Mutating a minibinder against the pseudouridine synthase RluF

Target, the dual-specificity RNA pseudouridine synthase RluF from Achromobacter: MSKPPHTRAAGTLTLPRRAAASRNAPRNTARQDSKPADGSERLAKRVAALQQCSRGDAERYIEGGWVAVDGKTVEEPGFRVAPQQAVALLPGARLEPAQPVTILLHKPAGLYANDEPGSARDLILPENLMPGDRSGLRFLKRMLNGLKLATPLERAASGLLVYTQEYPVMRKLVEDARHVEHEYIAEVAGALGEGDLARLQRGLAWQGRPATPMKVSWQNETHLRFALKTPAPGFIEYVCDTAGLRLLALRRIRIGRLPMAGLAPGLWRYRLGYERF

Starting binder, 65 residues: MDQETFDRVMERLNDNPDWDPGDLPDEDPFTLEEIQRIFREVAGDDATDEEVREFFQQIKKHFYQ

The predicted pose of the binder on its target:
């Protein structure tokens, strides 16, 4: 356990004002716009002057991704700009805060699915946005900070991942996962005997989880379709192994009511407003 | 069919708590009847059988691409 949670010994307001005086004085440090040696200034100050708006409004424009410095968008209000750098407000700028998003990613096989750098999450870049996006949403680098994976998937598998900033989505897919059907296509080697398909459809217990019915059918001579309530990673391979089949590839194509819908491998898209899991 | 009509049908389906897209490959009668009913409500009662069949293929493509 590397980092315990902080503990608020003072808790609620029992003694809100008796801080040792020295403890409180540093917060009175006026923000001083010290002049840097190169004549640079904070971007928010430059934007406020250009737009004749408050520093707070300038910060909202910058954090909203509406400000470019030398043609490149900057989201940090404290970014320093030199006098010769061009600062411009992009067309259509609005002060409204960015809305929380849910992102659908088609994970290629071989990448880890988690929230860490070096995983499939790294594919969530503007250049990997599915062509024909009709969400109307603008990409902001800062929105990725609150984005969490809701739908685990094995490294060797490919297919649909859901990353979300929205608590109702996280609740549905994680806390209520037992009510959410996932669908997979499995490429297999081997054959099923008489009655084996029906036996699989009744379900298998695994890792302390009881057998529950699942939909299993041949899609073609080498591909099985599985549809079942949120399985643990590794379960489909266990099912295949138990039936005498060797799993060659696994792809998740649907989570709840939301299909992959032509999302190509390595690309991502925003969830549209009418879509439900 | 056009994208706006498709989106309206999908919204109506997604708002139905009994809708289960996992039944599409097995052609569950409840699911097929519900899709047809909603399609005719959105597209009009004069929709031809061919238009309904084309809509079903668009739905299947949406889920199985």
């Amino acid at each position: 356990m590397s980092k315990p949670p902080h503990t608020r010994a003072a808790g609620t307001l029992t003694l809100p004002r008796r801080a040792a005086a020295s403890r409180n004085a540093p917060r009175n440090t006026a923000r001083q716009d010290s002049k840097p040696a190169d004549g640079s200034e904070r971007l928010a100050k430059r934007v406020a002057a250009l737009q004749q708006c408050s520093r707070g409004d300038a910060e909202r424009y910058i954090e909203g991704g509406w400000v470019a410095v030398d043609g490149k968008t900057v989201e940090e209000p404290g970014f320093r700009v030199a006098p010769q750098q061009a600062v411009a407000l992009l067309p259509g700028a609005r002060l409204e805060p960015a809305q929380p998003v849910t992102i659908l990613l088609h994970k290629p096989a071989g990448l880890y699915a988690n929230d860490e750098p070096g995983s499939a999450r790294d594919l969530i870049l503007p250049e990997n946005l599915m062509p024909g996006d009709r969400s109307g949403l603008r990409f902001l680098k800062r929105m990725l900070n609150g984005l969490k994976l809701a739908t685990p998937l094995e490294r060797a598998a490919s297919g649909l991942l859901v990353y979300t900033q929205e608590y109702p989505v996280m609740r549905k897919l994680v806390e209520d996962a037992r009510h959410v059907e996932h669908e997979y296509i499995a490429e297999v080697a081997g054959a099923l005997g008489e009655g084996d398909l029906a036996r699989l459809q009744r379900g298998l217990a695994w890792q302390g989880r009881p057998a529950t019915p699942m939909k299993v059918s041949w899609q073609n001579e080498t591909h099985l379709r599985f549809a079942l309530k949120t399985p643990a990673p590794g379960f489909i391979e266990y099912v295949c192994d138990t039936a005498g089949l060797r799993l060659l590839a696994l792809r998740r194509i649907r989570i709840g009511r939301l299909p992959m819908a032509g999302l190509a491998p390595g690309l991502w898209r925003y969830r549209l407003g009418y879509e439900r899991f | 069919m056009d994208q706006e009509t498709f989106d309206r049908v999908m919204e109506r389906l997604n708002d139905n708590p009994d809708w289960d897209p996992g039944d599409l490959p097995d052609e569950d009668p409840f699911t097929l009847e519900e899709i047809q009913r909603i399609f005719r409500e959105v597209a009009g009662d004069d929709a031809t059988d061919e238009e309904v069949r084309e809509f079903f293929q668009q739905i299947k493509k949406h889920f199985y691409q």

The site spans strands and loops of the target and is rich in basic side chains. Helix 1 of the binder lies against target Arg134, Tyr274 and Arg276. The following loop meets Lys215, Arg225, Arg254 and Arg257, and helix 3 reaches Glu183, Ile253, Arg254 and Pro259. Throughout, residues numbered above 100 are the target's and the rest are the binder's. All structures and binding outcomes here are computed by a structure prediction model, and none is measured.

The starting binder is the initial working design. The first mutant has tryptophan in place of Asp23, a loop residue salt-bridged to Lys215, and isoleucine in place of Phe63, which rests on Arg254 and Pro259 from helix 3. Introduce the pair and what you get is a large decline in predicted binding. The mutant cannot be placed on the target with confidence, so there are no new contacts to read. Losing either the charge pair or the aromatic face could be responsible.

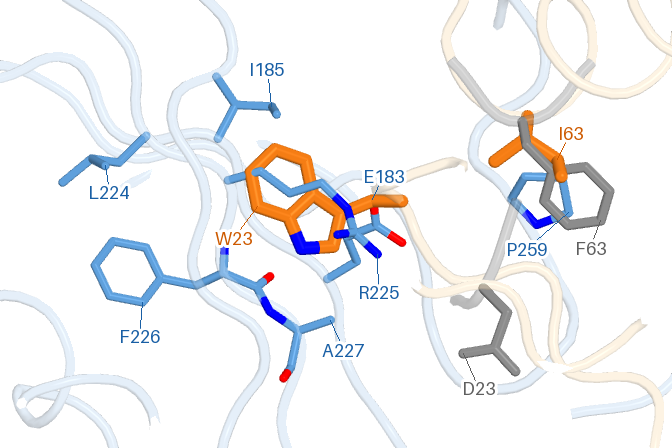
Tryptophan in place of Asp23 and isoleucine in place of Phe63, laid onto the earlier pose, with old side chains gray, new ones orange and target residues, including Arg225 and Pro259, blue. Here and below, any dashes link polar atoms that lie close in one sampled model; only those that persist from model to model count as bonds in the text.

The next mutant has glutamate in place of Asn16 and tyrosine in place of Trp19. Both loop residues contact Arg257, Asn16 through a backbone hydrogen bond and Trp19 by packing. The predicted outcome, compared with the working design, is a heavy loss. No reliable pose emerges. The smaller ring may cover the arginine less well, though the glutamate could equally be at fault.

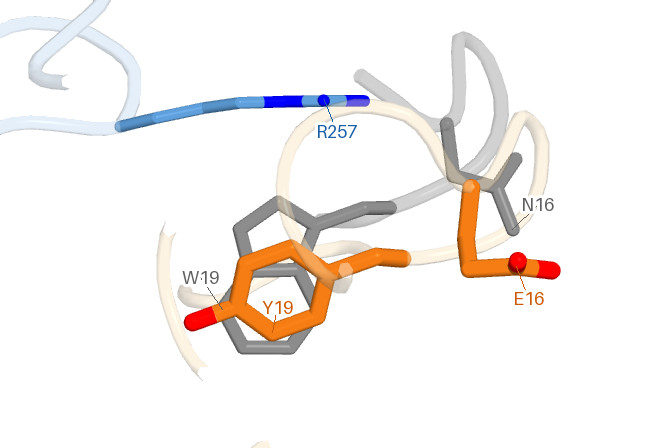
Tyrosine in place of Trp19 and glutamate in place of Asn16, with target Arg257.

Glutamate goes in place of both Gly22, which has a backbone hydrogen bond to Arg225, and the terminal Gln65, which only grazes Gly262. Once these are in, the binder is predicted to hold the target far more loosely. Its position is uncertain. One possibility is that the loop, already carrying Asp20 close to target Glu181, tolerates another acid poorly.

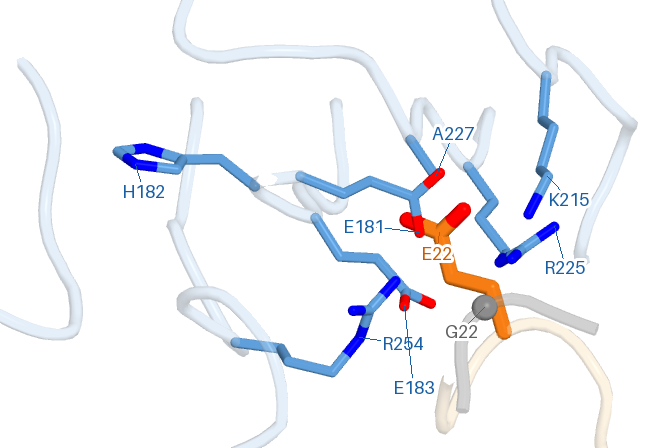
Glutamate in place of Gly22, laid onto the earlier pose near target Glu181, Glu183, Lys215 and Arg225.

Another mutant puts serine in place of Gly22, beside Arg225, and leucine in place of Phe63, over Arg254 and Pro259. Computed for this pair: much weaker binding, with no dependable pose. Glycine may allow a loop shape that other residues resist, and position 63 may need a flat ring. Both ideas fit the earlier mutants, but neither position is changed alone.

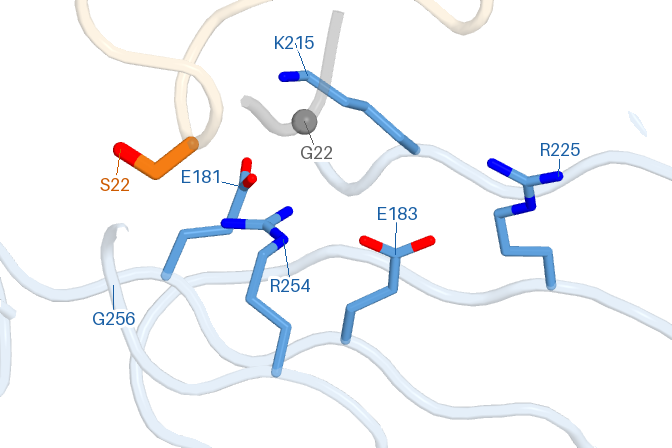
Serine in place of Gly22, among target residues including Glu183, Lys215, Arg225 and Arg254.

Lysine in place of Met10 changes a helix 1 residue that lies against Tyr274. Introduce it and the result is a steep decline in modelled binding. The complex no longer has a trustworthy arrangement. The tyrosine ring probably favors a nonpolar neighbor here, since lysine's charge is costly to shield from water.

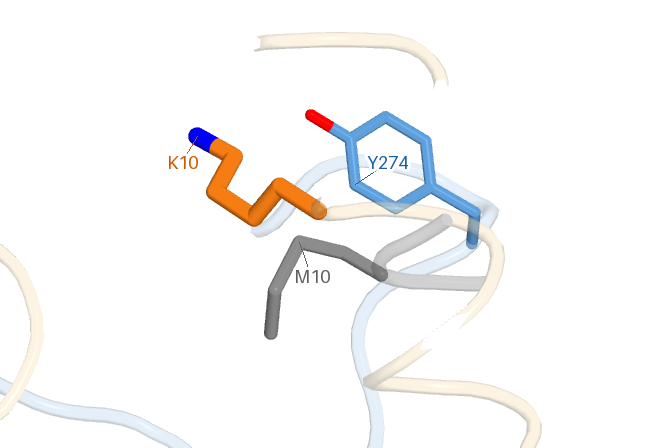
Lysine in place of Met10, with target Tyr274.

Next come tyrosine in place of Gln3, which touches Arg134 from helix 1, and valine in place of His62, which touches Pro259 from helix 3. Against the working design, still the starting sequence, the computed outcome is a large loss. The pose is too uncertain to inspect. Valine is short and favors helices poorly, which may matter, but its effect cannot be separated from that of Tyr3.

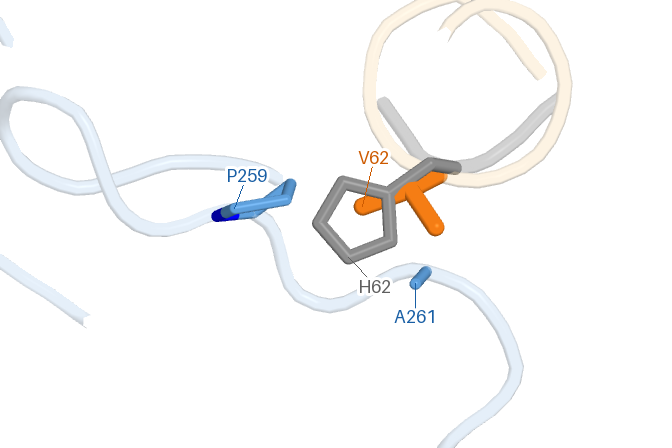
Valine in place of His62, with target Pro259 and Ala261.

Tyrosine in place of His62 alters the same Pro259 contact, this time alone. Once it is in, the binder is predicted to bind far more tightly, and this mutant becomes the working design. Tyr62 keeps Pro259 and also lies against Ala261, Tyr274 and Glu275. It hydrogen bonds to Glu275, and its backbone forms a hydrogen bond with that of Ala261. The longer ring with its polar tip seems to suit this spot by spanning two stretches of target loop.

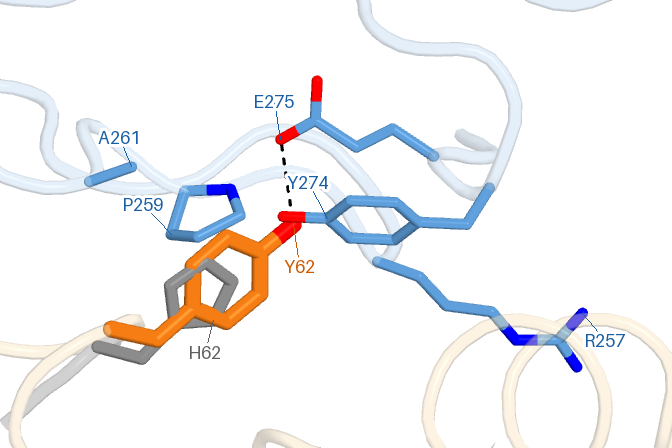
Tyrosine in place of His62, with target Arg257, Pro259, Ala261, Tyr274 and Glu275.

With Tyr62 carried forward, tyrosine goes in place of Asn16, the loop residue with a backbone hydrogen bond to Arg257. Computed for this mutation: much weaker binding. The backbone bond survives, but the ring gains no contact, and binder Asn14 loses the packing against Arg257 that it has in the working design. Asparagine may help shape the turn out of helix 1, though the contacts explain little of so large a drop.

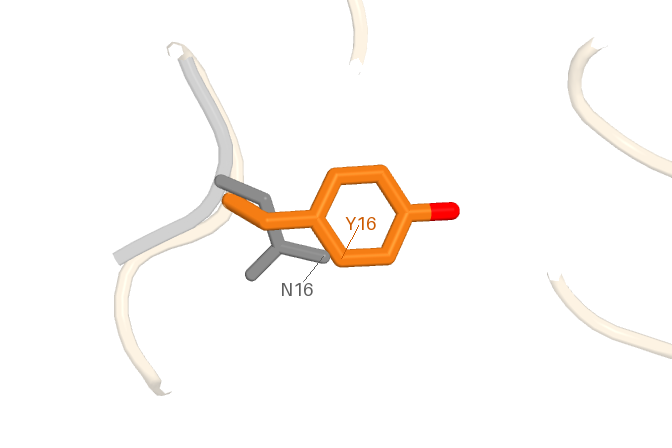
Tyrosine in place of Asn16, with no target residue near enough to draw.

The next mutant has phenylalanine in place of Asn14. This helix 1 residue sits against Arg257 and Arg276, makes a backbone hydrogen bond to Arg257, and hydrogen bonds to the backbone of Tyr274. Introduce the ring and you get a decline in predicted binding. Phe14 touches more of the target, adding packing with Leu258, Tyr274 and Glu275, but the bond to the Tyr274 backbone is gone. Elsewhere, Asp20 loses its salt bridge with Lys215, Pro21 leaves Arg254, and Tyr62 leaves Tyr274. The added bulk apparently fails to repay the lost hydrogen bond and the disturbed neighbors.

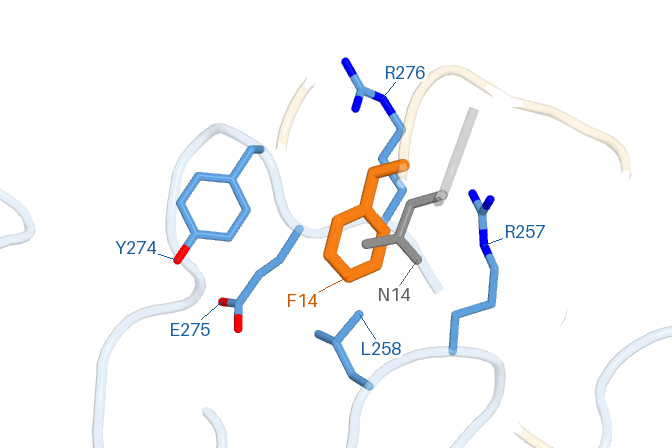
Phenylalanine in place of Asn14, with target Arg257, Leu258, Tyr274, Glu275 and Arg276.

Glutamate in place of Asp7 comes with phenylalanine in place of Tyr62. Asp7, in helix 1, forms a salt bridge with Arg134 and touches Tyr274, while Tyr62 spans Pro259, Ala261, Tyr274 and Glu275. The modelled outcome, relative to the working design, is a loss. Glu7 retains the aspartate's contacts. Phe62 keeps most of the packing but loses Glu275 entirely, along with the backbone bond to Ala261. The missing hydroxyl is the likelier cause, although it is not isolated.

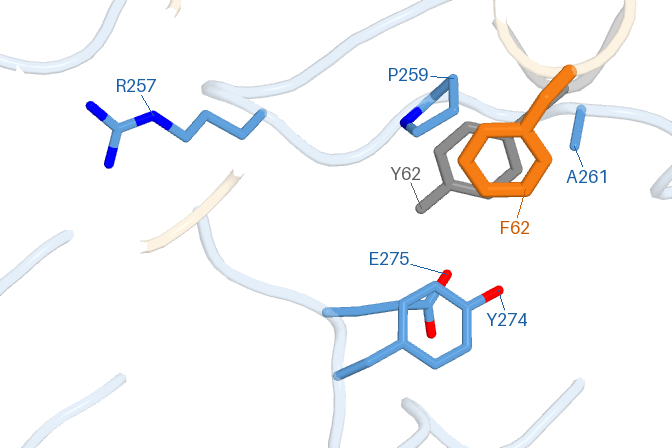
Phenylalanine in place of Tyr62, with target Pro259, Ala261, Tyr274 and Glu275.

Phenylalanine in place of Tyr62 is then paired with tyrosine in place of Thr31, a loop residue with no lasting target contact. With both made, the binder is expected to bind far more loosely than the working design. Tyr31 finds no steady partner, and Phe62 touches only Pro259 and Ala261. Asn14 also loses its packing against Arg257 and its bond to the Tyr274 backbone. This again suggests that the hydroxyl matters, with Tyr31 perhaps adding an indirect cost.

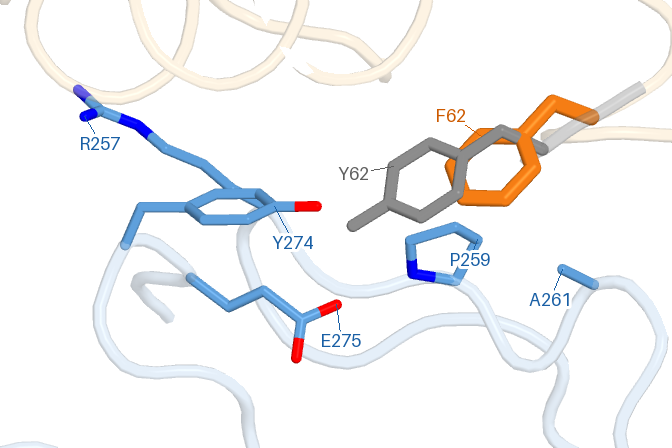
Phenylalanine in place of Tyr62 in the Tyr31 mutant, with target Arg257, Pro259, Ala261, Tyr274 and Glu275.

In the loop after helix 1, aspartate goes in place of Leu24, which has no persistent target contact, and leucine in place of Pro25, which leans on Arg225. Computed for the two: much weaker binding. Leu25 reaches Lys215, Arg225 and Ala227 and makes a backbone hydrogen bond to Arg225. However, the backbone bond of Gly22 moves from Arg225 to Lys215, Asp20 loses its salt bridge, and Asn14 stops packing against Arg257. The loop appears to rearrange, perhaps because it needs the proline's rigidity or the nonpolar support of Leu24.

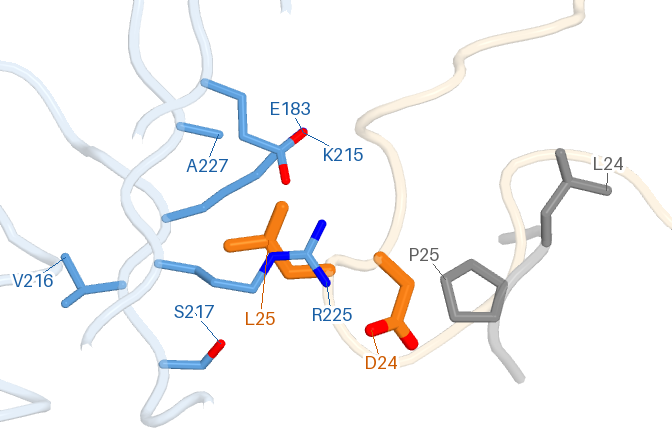
Leucine in place of Pro25 and aspartate in place of Leu24, with the old binder laid onto the new pose near target Lys215, Arg225 and Ala227.

Valine in place of Asn14 returns to the residue that links Arg257, Arg276 and the Tyr274 backbone. Introduce it and what follows is a sharp decline in predicted binding. Val14 keeps only the backbone bond to Arg257, and in helix 3 Phe63 comes off Arg254 and Tyr64 off Ile253. Neither valine nor phenylalanine can hydrogen bond through its side chain, which suggests that this position depends on the asparagine amide.

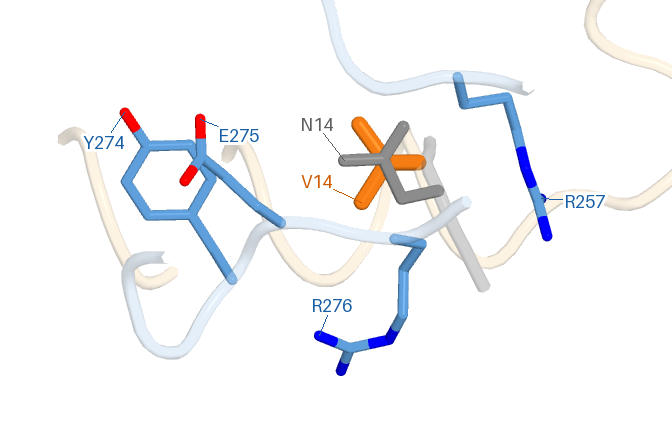
Valine in place of Asn14, with target Arg257, Tyr274, Glu275 and Arg276.

The next mutant has aspartate in place of Glu11, which touches Tyr274 and forms a salt bridge with Arg276 from helix 1, and methionine in place of Ala43, a helix 2 residue with no regular target contact. The predicted outcome, set against the working design, is a gain, and both mutations are kept. Asp11 has the same partners as the glutamate, and Met43 gains none, so the contacts do not explain the result. A shorter acid might hold the salt bridge with less freedom to lose, or methionine might steady the fold.

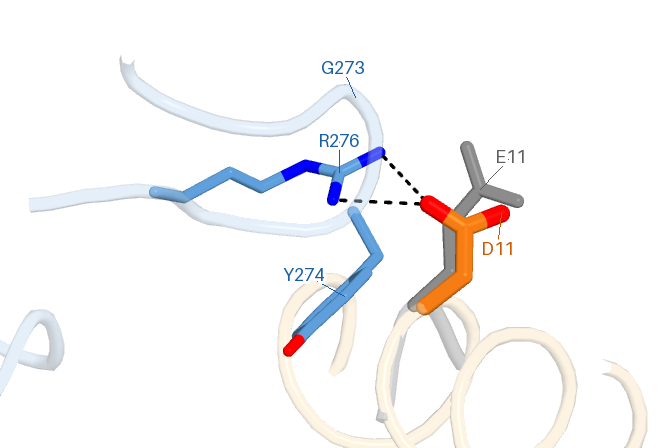
Aspartate in place of Glu11, with target Gly273, Tyr274 and Arg276.

The best design overall carries Asp11, Met43 and Tyr62, and is predicted to bind far better than the start, in a confidently modelled pose. Its sequence: MDQETFDRVMDRLNDNPDWDPGDLPDEDPFTLEEIQRIFREVMGDDATDEEVREFFQQIKKYFYQ

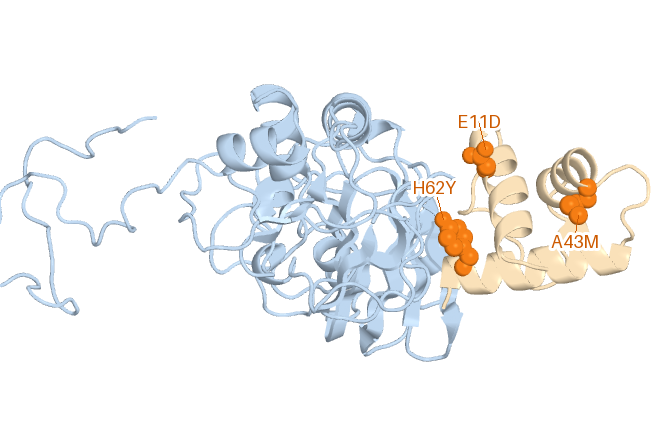
The whole final complex, with the target pale blue, the binder pale orange and the changed side chains Asp11, Met43 and Tyr62 as orange spheres.

The predictions favor a binder that engages the target loop around Tyr274 from both helix 1 and helix 3. The clearest preference is for tyrosine at position 62, with a ring to cover Pro259 and Ala261 and a hydroxyl that probably supplies the bond to Glu275. Single mutations also support nonpolar Met10 against Tyr274, Asn14 for its bond to that residue's backbone, and Asn16 in the turn. Acids at positions 7, 11, 15, 20 and 23 pair with target Arg134, Arg276 and Lys215. Trp19, Pro21, Phe63 and Tyr64 supply rings against Arg257, Arg254, Pro259 and Ile253, though their individual worth is untested.

The predictions disfavor lysine at 10, nonpolar replacements at 14 and tyrosine at 16. On the weaker evidence of paired mutations, they also disfavor removing the hydroxyl at 62 or the ring at 63, and remodelling the loop from Trp19 to Pro25. A larger side chain is not favored simply for touching more of this target, particularly when existing hydrogen bonds and salt bridges are lost along the way.